# Side-chain choices in a minibinder against oat phytochrome A

The histidine kinase domain of phytochrome A type 4, from Avena sativa, presents a largely helical surface on which hydrophobic side chains lie among polar and charged ones. The chemical problem is to cover the oily patches without cutting polar groups off from water and leaving them unpartnered. All structures and binding outcomes here are computed, and none is measured.

Target sequence: YMRHAINNPLSGMLYSRKALKNTDLNEEQMKQIHVGDNCHHQINKILADLDQDSISEKSSCLDLEMAEFVFQDVVVAAVSQVLITCQGKGIRISCNLPERFMKQSVYGDGVRLQQILSDFLFISVKFSPVGGSVEISSKLTKNSIGENLHLIDLELRIKHQGLGVPAELMEQMFEEDNKEQSDEGLGLLVSRKLLRLMNGDVRHLREAGVSTFILTAELAS

Starting binder sequence: RKELVKLAIENFKELLKKAQGYFARYYVLFFADFASFYKAVKPDDKDLQDSFKELEQKLLDKVNSI

Modelled complex:
């Protein structure tokens, strides 16, 4: 029912976006369109997940769609998706990412990785103090598995000020005895399951006024 | 150009009318899609600029009411 209510306006925006691409666009305009294409693609995947059948069979319905993507595209799109929430609380997002990794092309599910990053960014912003900051950092480690085959161990860290996320929400993410789930808890649960499909997981660290999510995943190159 | 922005604004207004209850977060994701389109056009039209700001504020109000 929600899918039908959303699909008509979303289709209209898709048409508008396609029409804009057929005009003469400068480099900055094309960059903005590219961010929007990534966001639009992710939205469609989320709506497919929210299908009544998908909701009732969460882990059995989650599949990865492996493709080539540029790591920077994932980070830029995910940050763009939380910016309005940051504006409302005066929160600054900073990225401490090696330039080499930003432009690196990798193989994996970039759309799901974007969804995961966006979900943890939203939670980090929600539980940050007004005027605080959120920092994204990453580490990629290459491991050769063949002559021209590499695995990439991705580690993303999302650090924010404050006491961290409420225990109830963390319990929802780890599937502890909690039948009732908030929208945030459901999103985090799904994101953790996606990380597990990528041979990774999530950890949460608290240190003197700072809370850090550590996300791990395996990609290829 | 202006017509594409106007159409996109109308489509997002429809999305926002359907923003209810616990799913307001997903409409923030939809706004990122719309905002990228708006930034790509960057209209020099005060009425469209005002409409974009009005939608932005409506979305913030809905998200903060959770």
């Amino acid at each position: 029912y929600m899918r039908h209510a959303i699909n008509n306006p979303l289709s209209g925006m898709l048409y508008s976006r396609k029409a804009l691409k057929n005009t003469d666009l400068n480099e900055e305009q094309m960059k903005q369109i590219h961010v929007g294409d990534n966001c639009h693609h992710q939205i469609n995947k989320i709506l497919a997940d929210l299908d009544q059948d998908s909701i009732s069979e969460k882990s059995s319905c989650l599949d990865l769609e492996m493709a080539e993507f540029v790591f920077q595209d994932v980070v830029v799109a995910a940050v763009s998706q939380v910016l309005i929430t940051c504006q409302g609380k005066g929160i600054r997002i900073s990225c401490n990412l090696p330039e080499r990794f930003m432009k690196q092309s990798v193989y994996g599910d970039g759309v799901r990785l974007q969804q995961i990053l966006s979900d943890f960014l939203f939670i980090s912003v929600k539980f940050s103090p007004v005027g605080g900051s959120v920092e994204i950092s990453s580490k990629l480690t290459k491991n050769s598995i063949g002559e021209n085959l590499h695995l990439i161990d991705l580690e993303l860290r999302i650090k924010h000020q404050g006491l961290g996320v409420p225990a109830e929400l963390m319990e929802q993410m780890f599937e502890e005895d909690n039948k009732e789930q908030s929208d945030e808890g459901l999103g985090l649960l799904v994101s953790r399951k996606l990380l597990r499909l990528m041979n990774g997981d999530v950890r949460h660290l608290r240190e003197a006024g700072v809370s850090t999510f550590i996300l791990t995943a395996e990609l290829a190159s | 150009r202006k017509e594409l922005v106007k159409l996109a604004i109308e489509n997002f207004k429809e999305l926002l009318k359907k923003a209810q209850g616990y799913f307001a977060r997903y409409y923030v994701l939809f706004f990122a899609d719309f905002a990228s389109f708006y930034k790509a056009v960057k209209p020099d039209d005060k009425d469209l600029q005002d409409s974009f700001k009005e939608l932005e504020q409506k979305l913030l109000d809905k998200v903060n009411s959770i």

Each mutant of this 66-residue minibinder carries one substitution and is compared with the template, meaning the best design up to that point. The starting design is the first template, and the model cannot place it reliably on the target.

## D33E

Q: What happens when D33E lengthens an acidic side chain in the binder's helix 2?

A: The mutant is less likely to bind, by the model. Glutamate keeps the charge and adds a methylene group, but neither design has a dependable pose, so contacts cannot explain the result. Asp33 stays.

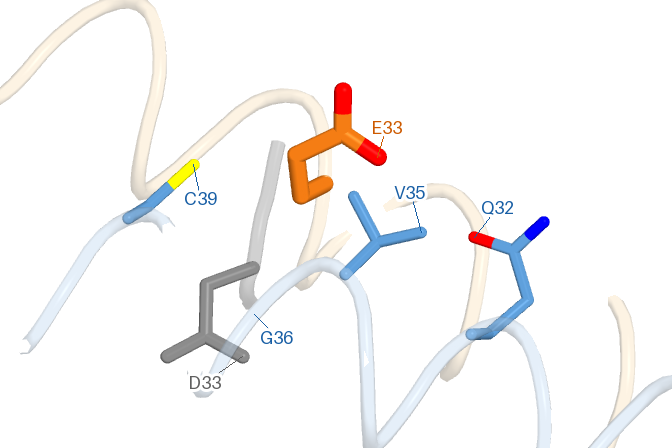
D33E near target Gln32, Val35, Gly36 and Cys39, with the old binder laid onto the new pose, the old side chain gray, the new one orange and target residues blue. In every panel, a dashed line is a polar contact in that particular model; the text counts only contacts that most of the models share.

## L59E

Q: How does the binder fare when L59E puts a charge in helix 3?

A: The substitution is predicted to be harmful, and Leu59 is kept. The binder's placement remains uncertain. A carboxylate may be a poor replacement where leucine supplies nonpolar surface, though this is an inference from chemistry alone.

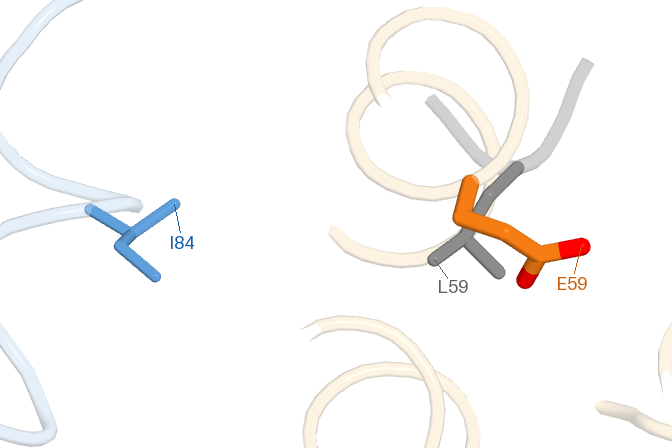
L59E shown with target Ile84.

## L15K

Q: L15K exchanges a leucine in helix 1 for lysine. What follows?

A: Binding becomes less likely in the model, so Leu15 remains. There is still no trustworthy pose to inspect. Lysine's charged tip could disturb hydrophobic packing, either within the binder or against the target.

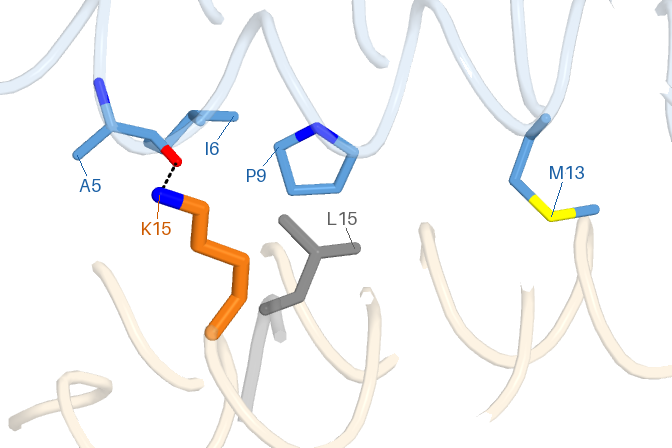
L15K with target Ala5, Ile6, Pro9 and Met13.

## E56Q

Q: What is the effect of E56Q, which turns an acid in helix 3 into its amide?

A: It is predicted to be harmful, and the template keeps Glu56. Glutamine preserves the size while removing the charge. With neither design docked convincingly, the cause is unclear.

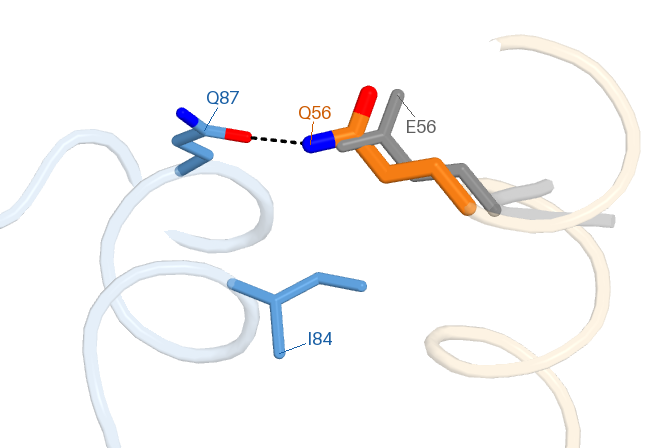
E56Q beside target Ile84 and Gln87.

## F23P

Q: F23P places proline in the loop before helix 2. How does the model respond?

A: The modelled interface improves greatly, and this mutant becomes the template. The binder now takes a well-defined position, with Pro23 resting against target Asp183. Proline restricts the backbone, so it may hold the loop in a shape that presents the neighbouring helices to the target. Removing the bulky phenyl ring could also matter, but Phe23 has no reliable contacts for comparison.

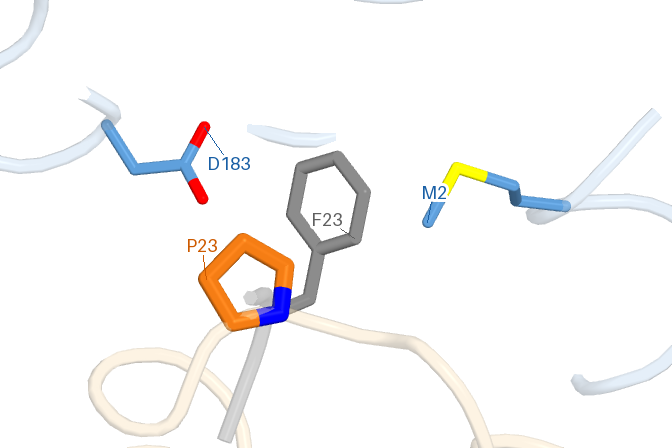
F23P with target Met2 and Asp183.

## K18E

Q: Does reversing a charge in helix 1 with K18E change the prediction?

A: Predicted binding is about the same. Both lysine and glutamate lie against target Ala5, whose methyl group offers no charged partner. The contact probably relies on the hydrocarbon stem that both side chains have. Lys18 stays.

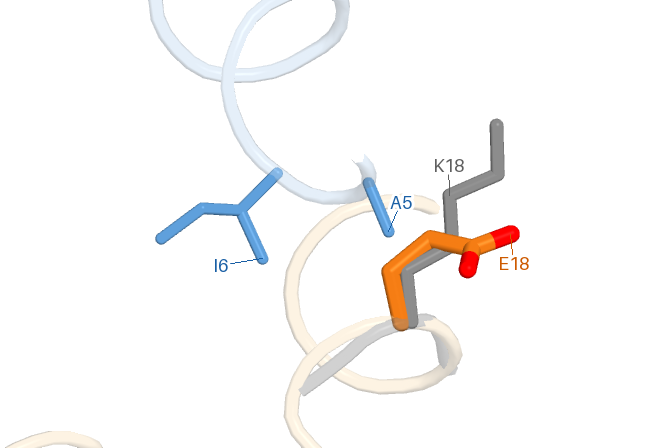
K18E next to target Ala5 and Ile6.

## F37I

Q: What comes of F37I, which trades an aromatic ring in helix 2 for a branched aliphatic group?

A: The mutant is more likely to bind, by the model, and Ile37 is carried forward. Phe37 touches target Ser16, Arg17 and Leu20, whereas Ile37 touches Met13, Ser16 and Arg17.

Other contacts shift too. Binder Phe34 meets target Met13 as binder Leu15 and Asp33 leave it. Binder Arg1 reaches target Thr23, and binder Ser36 loses a hydrogen bond to the backbone of target Gly36. The smaller hydrophobic side chain may let the helices settle more comfortably around the flexible methionine.

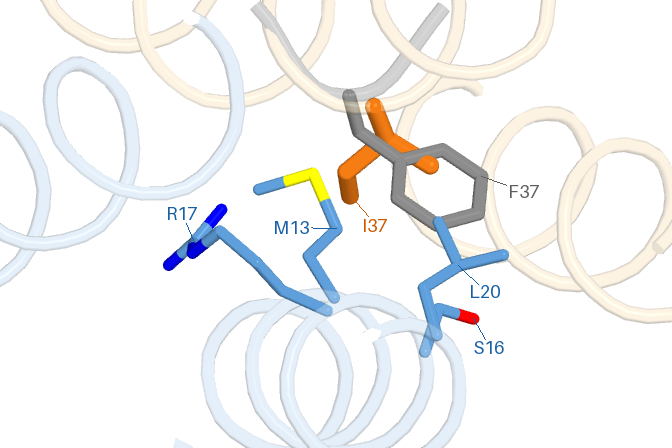
F37I among target Met13, Ser16, Arg17 and Leu20.

## L59V

Q: L59V shortens a hydrophobic side chain in helix 3. What is the result?

A: The substitution is predicted to be harmless but brings no gain, so Leu59 stays. Valine keeps leucine's contact with target Ile84, although binder Leu60 loses touch with target Gln87. Together with L59E on the earlier template, this suggests that nonpolar character matters more here than exact size.

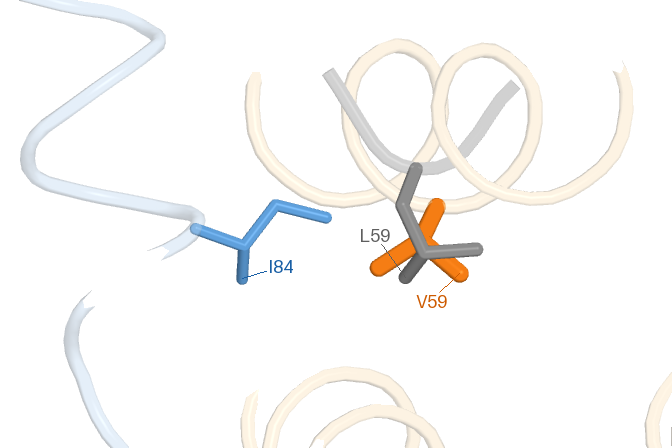
L59V shown with target Ile84.

## R1M

Q: How does R1M, at the binder's N-terminus, affect the design?

A: It is predicted to be helpful, and Met1 joins the template. Arg1 lies against target Leu20, Thr23 and Leu25, with hydrogen bonds to Thr23 and the backbone of Asp24. In this mutant, Met1 retains only the Leu20 contact. Elsewhere, binder Ser36 gains a hydrogen bond to target Arg17, while binder Leu60 parts from target Gln87.

The shrinking set of contacts at position 1 does not explain the gain. One possibility is that an uncharged side chain is easier to draw out of water beside a leucine.

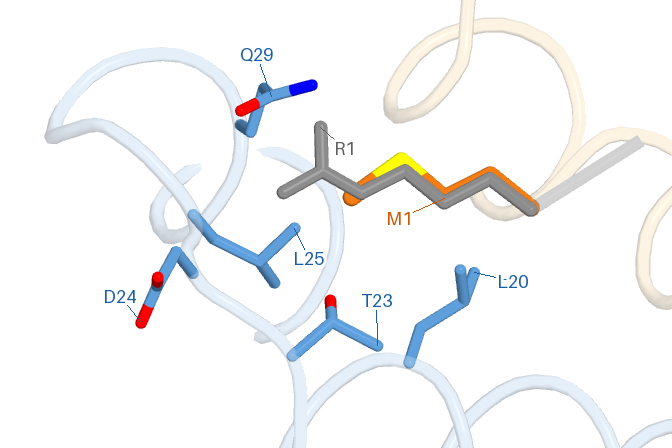
R1M with target Leu20, Thr23, Asp24, Leu25 and Gln29.

## A40T

Q: What does A40T do by adding a hydroxyl and a methyl group in helix 2?

A: The modelled interface is neither clearly better nor worse, and Ala40 is retained. Both residues touch target Ile33 and hydrogen-bond through their backbone to target Gln29. Threonine adds packing against target Leu20, Leu25 and Gln29. Its weaker preference for helices may cancel any benefit from that extra surface.

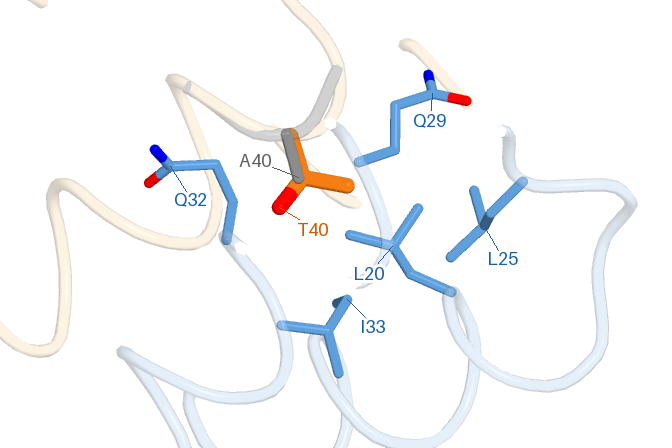
A40T among target Leu20, Leu25, Gln29, Gln32 and Ile33.

## N11T

Q: N11T swaps one small polar residue for another in helix 1. How does the mutant compare?

A: It is about as likely to bind as the template, by the model. Threonine keeps asparagine's contacts with target Pro9 and Gly12 and adds Met13. Meanwhile, target Ser16 loses its hydrogen bond with the backbone of binder Leu4 and its contact with binder Ile37. These changes plausibly balance out, and Asn11 stays.

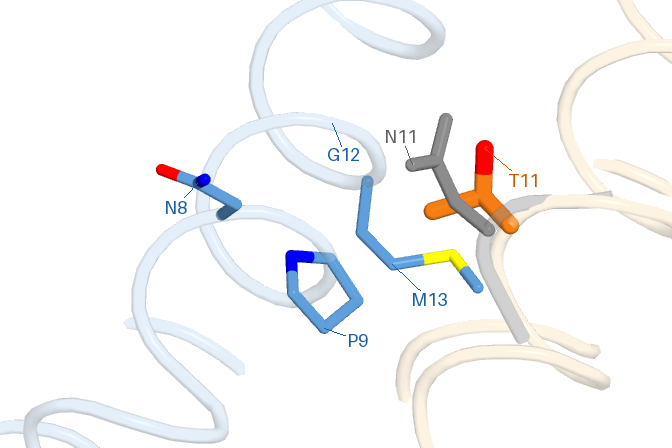
N11T near target Asn8, Pro9, Gly12 and Met13.

## V28P

Q: What happens when V28P introduces proline early in helix 2?

A: The modelled interface improves, making this mutant the template. Val28 contacts target Ile84, Thr85 and Phe122, and Pro28 keeps the two hydrophobic partners, Ile84 and Phe122.

Binder Tyr22 now reaches target Leu47, and binder Leu29 reaches target Cys39. Binder Arg25 exchanges a salt bridge with target Asp119 for a hydrogen bond to the backbone of target Asp183. Binder Tyr26 leaves target Leu50, and binder Ser36 loses its hydrogen bond to target Arg17.

Proline often disrupts helices but is better tolerated near their beginnings. Here it may adjust the start of the helix while its ring supplies nonpolar packing.

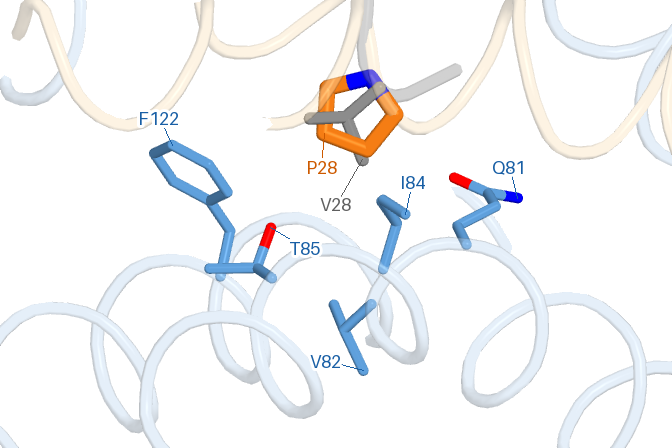
V28P with target Gln81, Val82, Ile84, Thr85 and Phe122.

## D33S

Q: D33S replaces a carboxylate in helix 2 with a hydroxyl. What does the model predict?

A: Predicted binding hardly changes, and Asp33 is kept. Aspartate forms a salt bridge with target Arg17, hydrogen-bonds to target His40 and lies against His40 and Ile43. Serine gives these up but makes a hydrogen bond to Arg17, and the bond from the binder's backbone to Arg17 persists.

New packing may compensate, as binder Arg25, Ala40 and Ile66 meet target Asp183, Gln29 and Phe122, respectively. Given D33E, short length may matter more than charge, although that mutant comes from a different template.

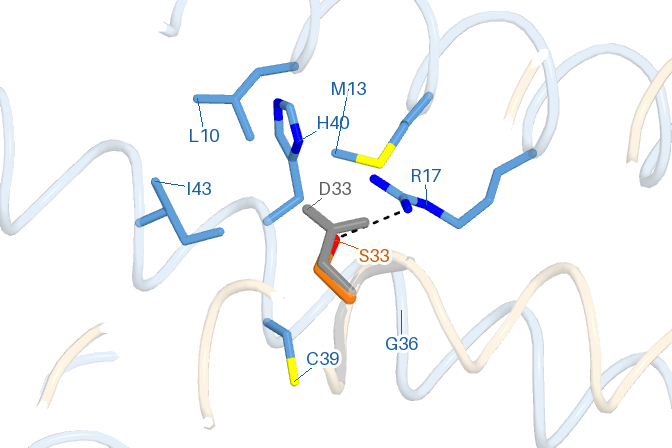
D33S with target residues including Met13, Arg17, His40 and Ile43.

## R25A

Q: What is the effect of R25A, which trims a long, charged side chain near the start of helix 2?

A: The substitution is predicted to be neutral. Alanine still touches target Phe122 but lacks arginine's hydrogen bond to the backbone of target Asp183. That bond seems to add little, perhaps because water competes for it. Arg25 stays.

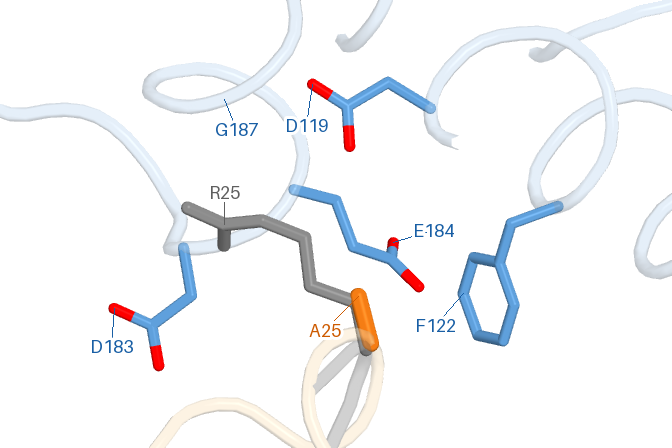
R25A near target Asp119, Phe122, Asp183, Glu184 and Gly187.

## F31N

Q: How does the design respond when F31N replaces an aromatic ring in helix 2 with a small amide?

A: By the model, its likelihood of binding is roughly unchanged, and Phe31 remains. Phenylalanine rests against target Ile84, which asparagine only grazes. However, target Glu57 gains a salt bridge with binder Arg25 and a hydrogen bond with binder Tyr26, which may offset the lost packing.

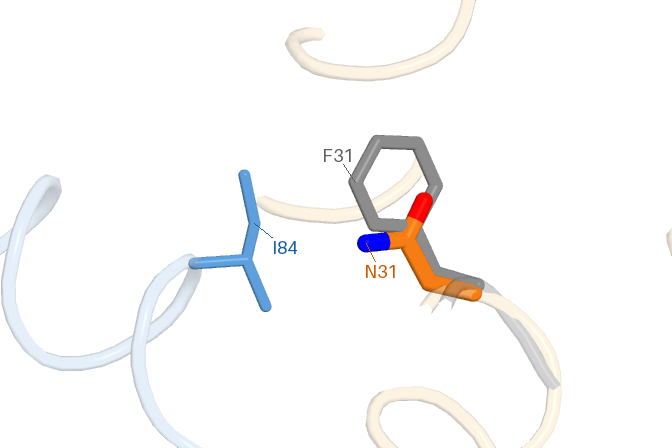
F31N shown with target Ile84.

## R1M/F23P/V28P/F37I

The best design overall carries R1M/F23P/V28P/F37I. By the model, it is far more likely to bind than the starting design, and its interface is predicted with confidence.

Final binder sequence: MKELVKLAIENFKELLKKAQGYPARYYPLFFADFASIYKAVKPDDKDLQDSFKELEQKLLDKVNSI

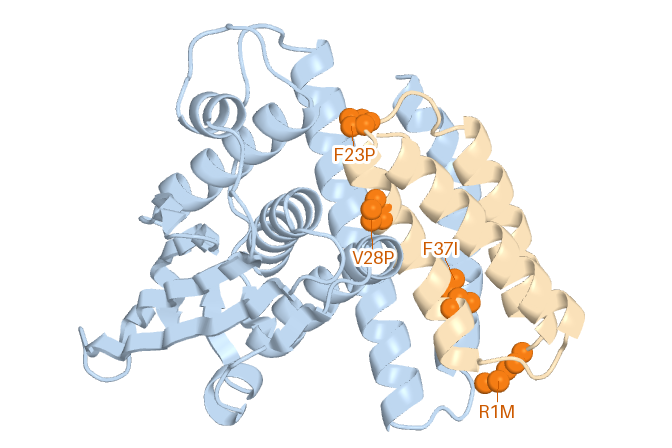
The whole final complex, with the target pale blue, the binder pale orange and side chains that differ from the start as orange spheres.

## What this target wants from a binder

The predictions favor a broad, mostly hydrophobic face. In helix 1, binder Leu4, Leu7, Phe12 and Leu15 follow the target helix from Ile6 to Leu20. In helix 2, binder Leu29 and Phe30 cover target Ile43, while binder Phe34 and Ile37 meet target Met13. Binder Pro28, Phe31, Leu59 and Leu60 gather around target Ile84.

The strongest predicted preference is for proline over phenylalanine at binder position 23. The model also favors proline at 28, isoleucine over phenylalanine at 37 and methionine over arginine at 1. Position 33 suits a short polar side chain that can pair with target Arg17, and position 59 accepts leucine or valine. Positions 11, 18, 25, 31 and 40 tolerate the substitutions tried, so extra contacts alone do not ensure a predicted gain.

The predictions argue against lysine at binder position 15, glutamate at 33 or 59, and glutamine at 56. These cautions are less secure, because they come from designs whose position on the target is unresolved.